Engineer: The target is a winged helix-turn-helix transcriptional regulator from Halobacteria, possibly just one domain of it.

Target: MNQSTDAVADLAPSAKLVYKVLEHHGQLTQKQIAEESLLPARTVRHALSELEDVDAVDERIHFADARQRLYELN

Starting nanobody: QVQLQESGGGLVQAGGSLRLSCAASGSISGRYLLTWYRQAPGKQREWVATMTRAGLTVYASSVEGRFTLSRDNAKNTVYLQMNSLKPEDTAVYYCNLYIAGRDYWGQGTQVTVSS

Folding the sequences together gives this model.
Amino acid sequence: MNQSTDAVADLAPSAKLVYKVLEHHGQLTQKQIAEESLLPARTVRHALSELEDVDAVDERIHFADARQRLYELN
Amino acid sequence: QVQLQESGGGLVQAGGSLRLSCAASGSISGRYLLTWYRQAPGKQREWVATMTRAGLTVYASSVEGRFTLSRDNAKNTVYLQMNSLKPEDTAVYYCNLYIAGRDYWGQGTQVTVSS
């Protein structure tokens, strides 16, 4: 079923790109998402907030560094 | 320097198809984003679709399922296949290449969809 994909359809271009980057790579930090997407860090944070608002991504604490977050699709 | 040339625009009846091309001169090295935008008279420029160097594609909801990006790396060309065209798709279409922190723009190609 196309649950998360349908919820993402109306989001900003940056959120759609971040969604696709996570779909391809699995689990990434914000820095890694910015590197893969060529988006500024502020734009990545906003895109992730939009994705979280529609339950398209999960945030987890980085097991090796609790100051970092790992993101992955639901 | 990179220069972009759009082509493939024209007049088509609703329900028809067109394929736009965005050809880049020069060598493309490194990560990039190739984006199509469109602008109808009196309206702001609208994002249509983006392709990454890796081949990932994203589309505006208004065109998803009807428009498809593809690429021929040997020709340094990205294509936008536009099917099931509607009068609302009438616009000047621009390609943009974002690479190495710089934006490069083509001159645009007119697409007109008649009812």

Where is the site?

Analyst: Mostly on helices. Numbering each chain sequentially, the nanobody's Arg31 forms a salt bridge with target Glu36 and joins Leu33 and Tyr98 against target Leu38. Its Trp47, Leu56, Val58 and Tyr59 cover target residues from Pro13 to His24. All structures and binding effects here come from computation, not measurement.

Engineer: What happens if the nanobody takes threonine 52 to isoleucine and tyrosine 98 to aspartate?

Analyst: That variant is predicted to bind much more weakly, with no reliable pose. Thr52 in CDR2 only grazes target Leu17, while Tyr98 in CDR3 rests on target Leu38. A charge beside that leucine could be costly, but the edits aren't separated.

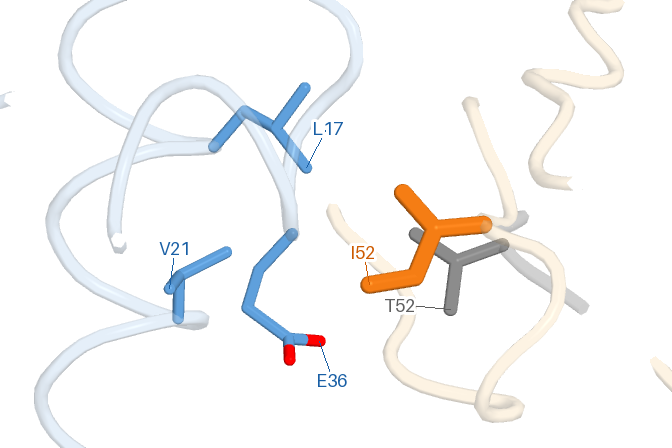
Threonine 52 to isoleucine near target Leu17, Val21 and Glu36, with the old side chain gray, the new orange and target residues blue. The close-ups each come from a single predicted structure, whose polar contacts are dashed; a bond that most other predictions lack is treated as absent in the text.

Engineer: And arginine 31 to asparagine with valine 58 to asparagine?

Analyst: The modelled interaction gets far weaker, and the placement is uncertain. Asparagine can't reproduce CDR1's salt bridge to target Glu36, and may poorly replace CDR2's valine against the hydrocarbon stems of target Lys16 and Lys20.

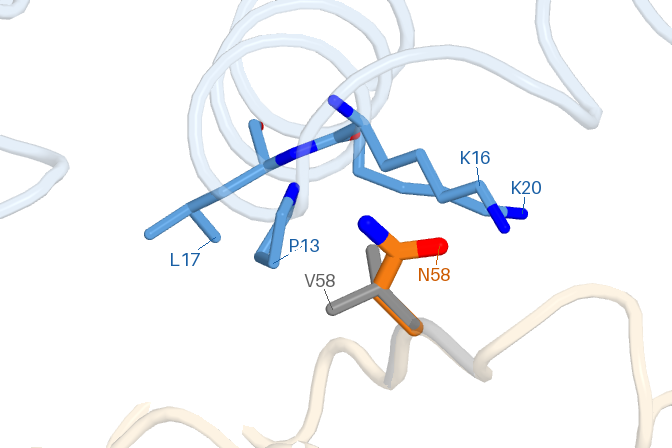
Valine 58 to asparagine, overlaid on the earlier pose, with target Pro13, Lys16, Leu17 and Lys20.

Engineer: What about arginine 31 to lysine with valine 58 to isoleucine?

Analyst: Predicted binding is much weaker, without a trustworthy pose. Lysine keeps the charge facing target Glu36, and isoleucine stays nonpolar beside target Lys16 and Lys20, so the old contacts don't explain this.

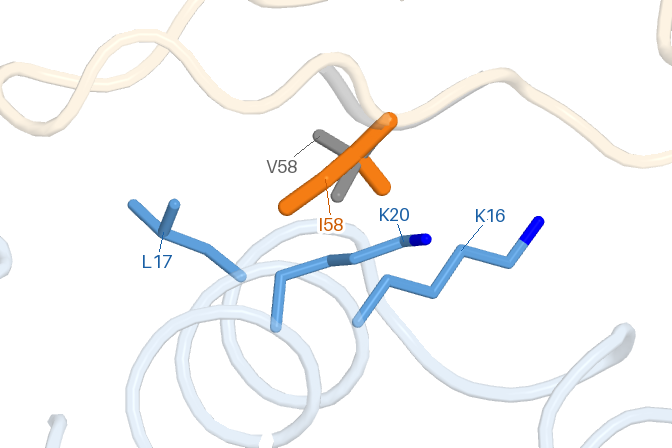
Valine 58 to isoleucine, overlaid on the earlier pose, with target Lys16, Leu17 and Lys20.

Engineer: Threonine 57 to serine with tyrosine 98 to valine?

Analyst: The modelled interaction is about unchanged, so the starting design remains the current lead. Serine in CDR2 brushes target Lys20 as threonine does. Valine hardly reaches target Leu38, suggesting the tyrosine's fuller contact is dispensable.

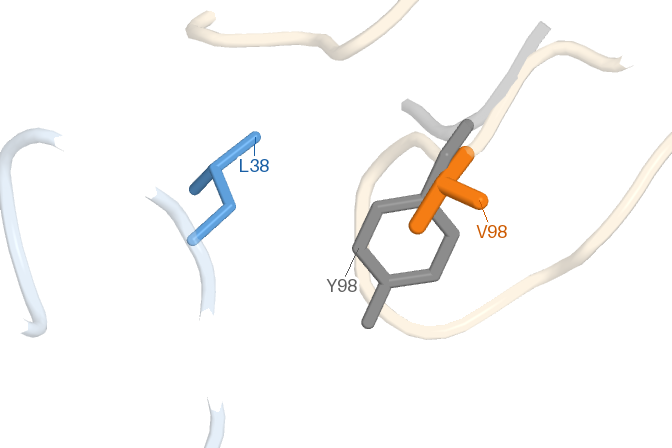
Tyrosine 98 to valine, with target Leu38.

Engineer: How does leucine 56 to asparagine with tyrosine 59 to glutamate fare?

Analyst: It is predicted to bind far more weakly and has no dependable placement. Leu56 in CDR2 lies against target Val21 and His24, a surface asparagine probably suits less. The neighbouring edit's role is unclear, since Tyr59's hydrogen bond to target Lys16 involves backbone.

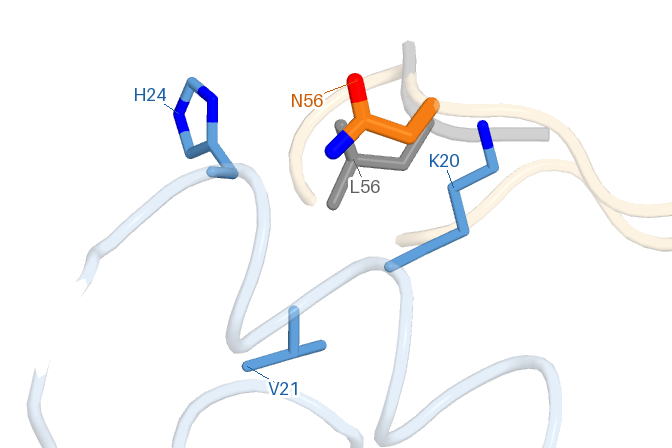
Leucine 56 to asparagine, overlaid on the earlier pose, with target Lys20, Val21 and His24.

Engineer: Suppose we combine arginine 31 to lysine and alanine 54 to leucine.

Analyst: This variant is predicted to bind more tightly and becomes the current lead. Lys31 keeps the contacts with target Glu36 and Leu38 and adds a hydrogen bond to the target's Glu35 backbone. In CDR2, Leu54 skims target His24, His25 and Glu36, where alanine makes no steady contact. Either edit could contribute.

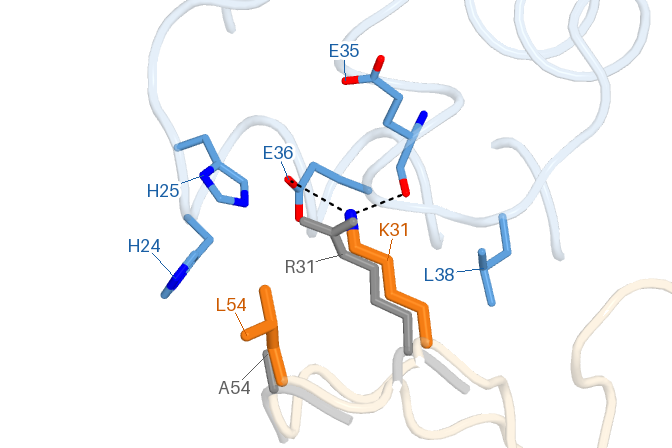
Arginine 31 to lysine and alanine 54 to leucine, with target His24, His25, Glu35, Glu36 and Leu38.

Engineer: Tyrosine 98 to phenylalanine, alone?

Analyst: Predicted binding holds about level, and the current lead stays. Either ring sits against target Leu38, so the hydroxyl seems to add little.

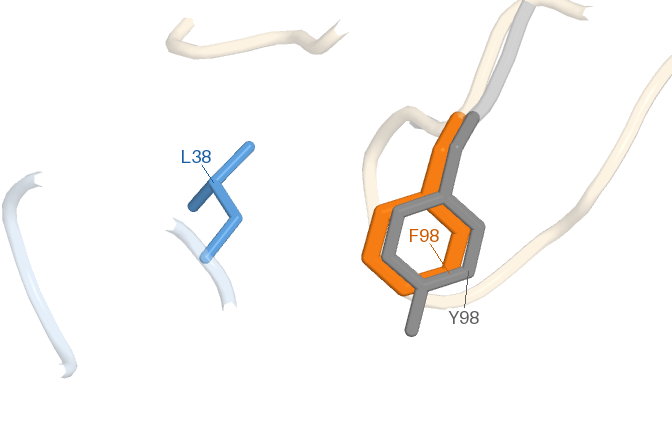
Tyrosine 98 to phenylalanine, with target Leu38.

Engineer: What of leucine 33 to isoleucine with leucine 54 to isoleucine?

Analyst: The modelled interaction weakens sharply, leaving no convincing pose. Leu33 in CDR1 touches both target Leu17 and Leu38, whereas Leu54's contacts are light. Isoleucine branches nearer the backbone and might fit badly between those target leucines.

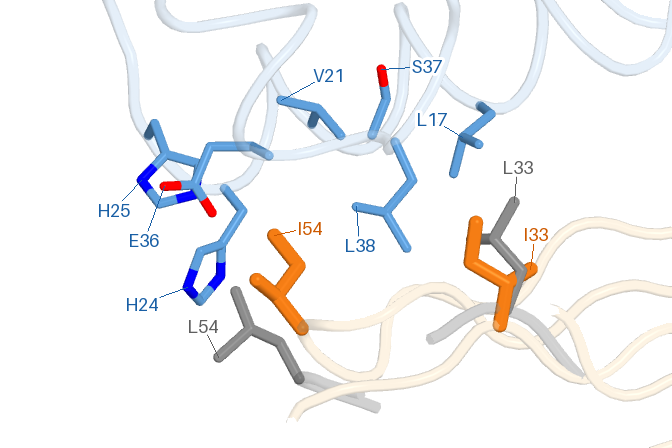
Leucine 33 and leucine 54 to isoleucine, overlaid on the earlier pose, with target Leu17, Val21, His24, His25, Glu36, Ser37 and Leu38.

Engineer: And leucine 33 to glutamate with valine 58 to phenylalanine?

Analyst: Much weaker binding is predicted, with the pose in doubt. Glutamate would bring charge against target Leu17 and Leu38, and phenylalanine might crowd target Lys16 and Lys20.

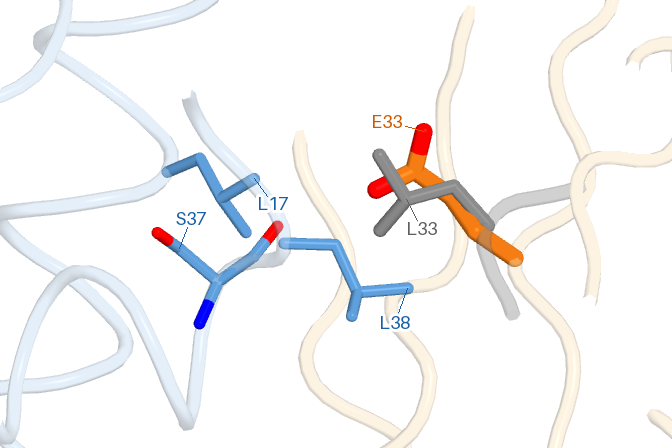
Leucine 33 to glutamate, overlaid on the earlier pose, with target Leu17, Ser37 and Leu38.

Engineer: Tyrosine 32 to leucine with tyrosine 98 to asparagine?

Analyst: The modelled interaction gets much weaker, and no placement is reliable. Both tyrosines meet target Leu38, though Tyr32 in CDR1 only faintly. The pair may leave that leucine poorly covered.

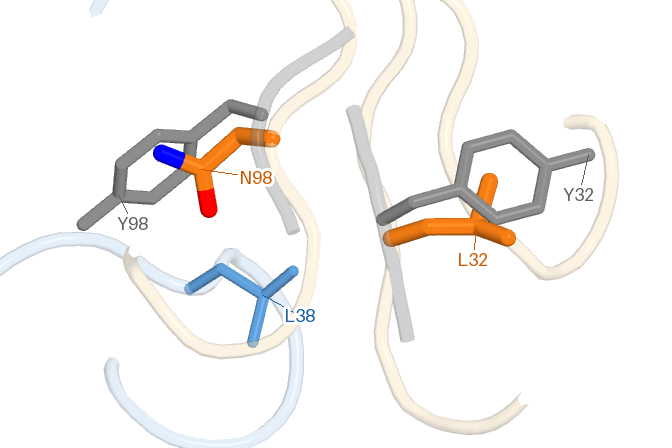
Tyrosine 32 to leucine and tyrosine 98 to asparagine, with target Leu38.

Engineer: What about alanine 100 to glycine with aspartate 103 to asparagine?

Analyst: The modelled interaction gets stronger, making this the current lead. Neither CDR3 position steadily touches the target before or after, and Lys31 loses its hydrogen bond to target Glu35, so contacts don't explain the gain. Loop flexibility or the removed negative charge might matter.

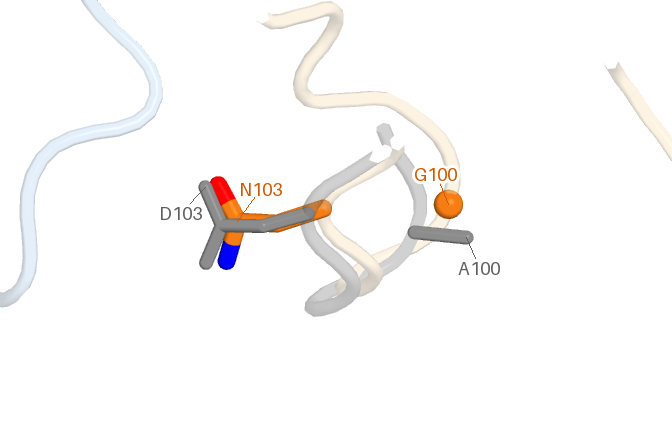
Alanine 100 to glycine and aspartate 103 to asparagine, with no target residue close enough to draw.

Engineer: Leucine 56 to asparagine with tyrosine 98 to glutamate?

Analyst: That is predicted to bind far more weakly, with an uncertain pose. Polar groups replace the side chains covering target Val21, His24 and Leu38, plausibly weakening two hydrophobic contacts at once.

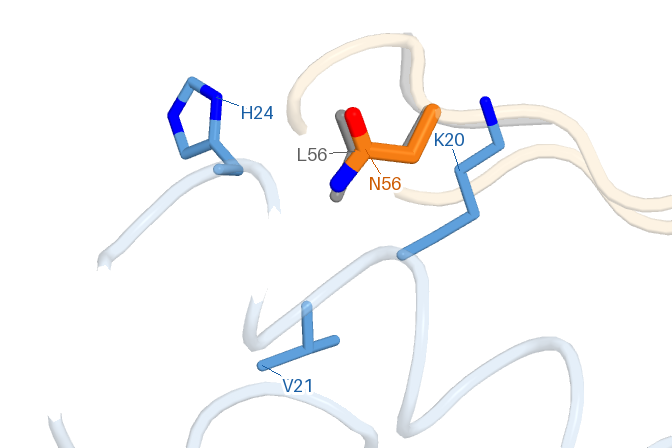
Leucine 56 to asparagine, overlaid on the earlier pose, with target Lys20, Val21 and His24.

Engineer: How about tyrosine 32 to lysine with leucine 33 to isoleucine?

Analyst: Predicted binding falls steeply, and the placement can't be trusted. Both original residues reach target Leu38, and Leu33 also meets target Leu17. Isoleucine at 33 is again suspect, though the added charge could contribute.

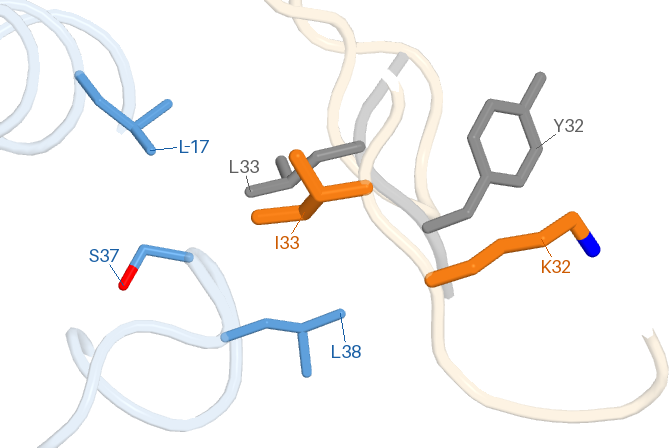
Tyrosine 32 to lysine and leucine 33 to isoleucine, with target Leu17, Ser37 and Leu38.

Engineer: Tyrosine 32 to phenylalanine with leucine 54 to arginine?

Analyst: The modelled interaction becomes far weaker. Phe32 still grazes target Leu38, and Arg54 trades leucine's light contacts for a salt bridge with target Glu36. Perhaps it competes with the nanobody's Lys31, but the contacts show no clear cause. A new salt bridge doesn't guarantee a gain.

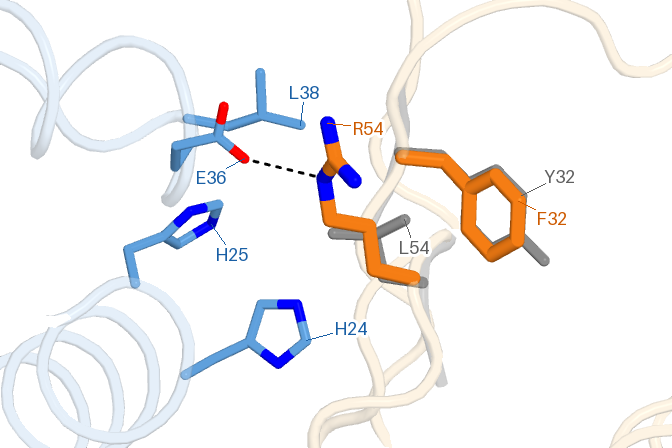
Tyrosine 32 to phenylalanine and leucine 54 to arginine, with target His24, His25, Glu36 and Leu38.

Engineer: And leucine 33 to phenylalanine with tyrosine 98 to glutamate?

Analyst: This pair is predicted to bind much more weakly, with no credible pose. A rigid ring may not fit leucine's place against target Leu17 and Leu38, while glutamate would put charge beside the latter.

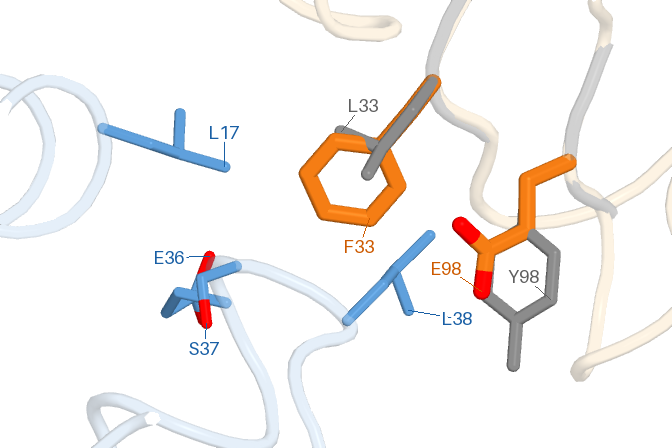
Leucine 33 to phenylalanine and tyrosine 98 to glutamate, overlaid on the earlier pose, with target Leu17, Glu36, Ser37 and Leu38.

Engineer: What does valine 58 to isoleucine do by itself?

Analyst: It is predicted to bind more tightly, so it becomes the current lead. Isoleucine keeps the contacts with target Lys16 and Lys20 and also reaches target Pro13 and Leu17, probably filling spare room. Its earlier pairing with Lys31 fared badly, so the surrounding sequence appears to matter.

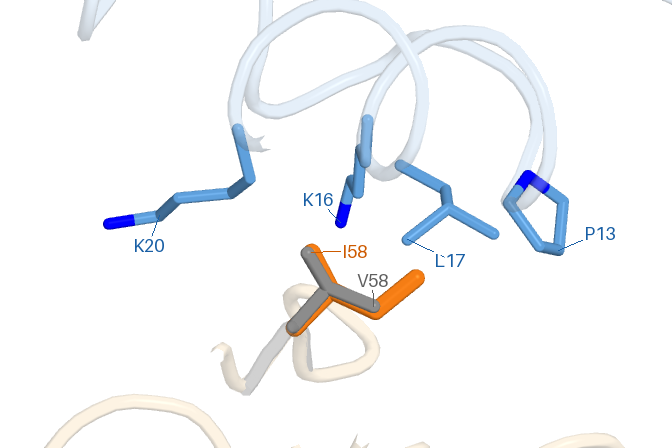
Valine 58 to isoleucine, with target Pro13, Lys16, Leu17 and Lys20.

Engineer: Arginine 53 to serine with isoleucine 58 to valine?

Analyst: The modelled interaction gets stronger, and this is now the current lead. Valine gives up target Pro13 and Leu17, and neither residue at CDR2 position 53 makes steady contact. Only Ser53 distinguishes this variant from the earlier lead with Val58, so it appears responsible, for reasons the contacts don't reveal.

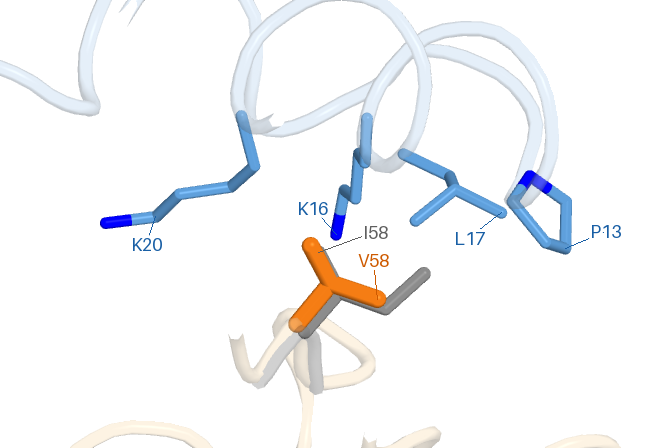
Isoleucine 58 to valine, with target Pro13, Lys16, Leu17 and Lys20.

Engineer: Leucine 54 to isoleucine, alone?

Analyst: Predicted binding is essentially unchanged, so leucine stays. Isoleucine settles against target His24 in place of leucine's three light contacts. That tolerance points toward position 33 as the trouble in the earlier double isoleucine variant.

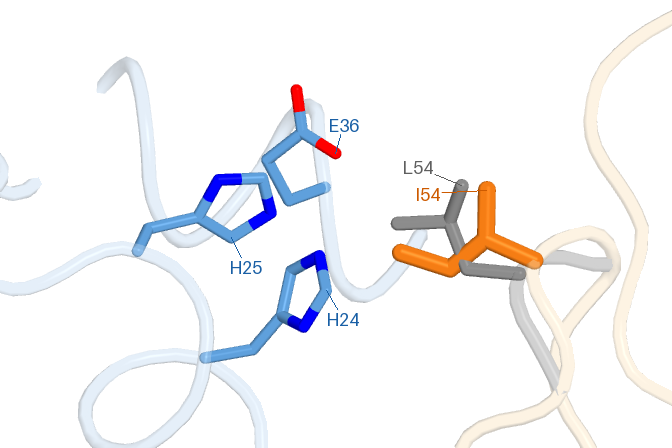
Leucine 54 to isoleucine, with target His24, His25 and Glu36.

Engineer: And leucine 33 to glycine?

Analyst: The modelled interaction gets much weaker, with no reliable pose. Glycine removes the side chain spanning target Leu17 and Leu38, probably leaving a gap and loosening the backbone. Here position 33 alone accounts for the loss.

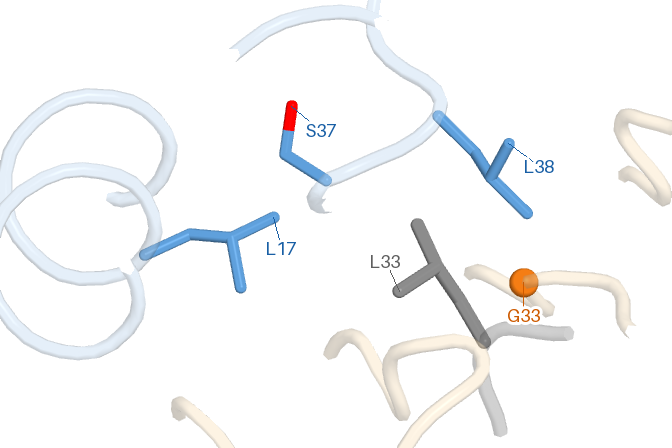
Leucine 33 to glycine, with target Leu17, Ser37 and Leu38.

Engineer: Which design comes out best overall?

Analyst: The current lead, carrying Lys31, Ser53, Leu54, Gly100 and Asn103. It is predicted to bind far more tightly than the starting nanobody, with a confidently modelled interface.

Final nanobody: QVQLQESGGGLVQAGGSLRLSCAASGSISGKYLLTWYRQAPGKQREWVATMTSLGLTVYASSVEGRFTLSRDNAKNTVYLQMNSLKPEDTAVYYCNLYIGGRNYWGQGTQVTVSS

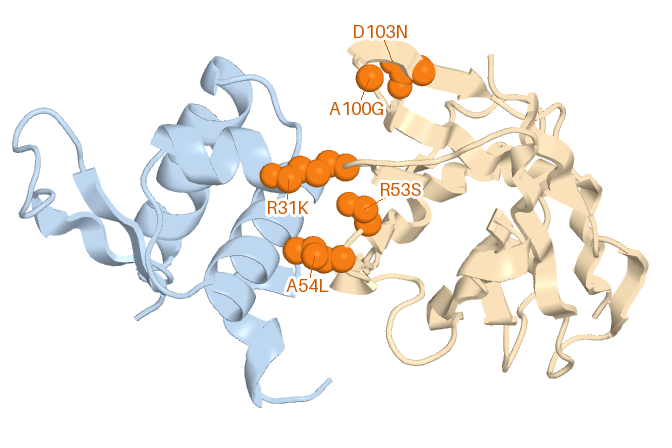
The whole final complex, with the target pale blue, the binder pale orange and side chains differing from the start as orange spheres.

Engineer: What does this target want from a binder?

Analyst: The predictions favor leucine at binder position 33, against target Leu17 and Leu38. They favor a positive side chain at 31, where the final lysine pairs with target Glu36 and again hydrogen-bonds to the target's Glu35 backbone.

Along the target's Pro13 to His24 stretch, they favor leucine at binder position 56 and valine or, depending on context, isoleucine at 58. The nanobody's framework Trp47, never edited, covers target Pro13 and Lys16, and its Tyr59 keeps the backbone hydrogen bond. Binder position 54 accepts leucine or isoleucine, and 98 accepts tyrosine, phenylalanine or apparently valine. Away from the contacts, Ser53 and the Gly100 and Asn103 pair are favored.

The predictions argue against replacing Leu33 and, less firmly because those edits came in pairs, against asparagine at 56 or 58, arginine at 54, and acidic residues or asparagine at 98.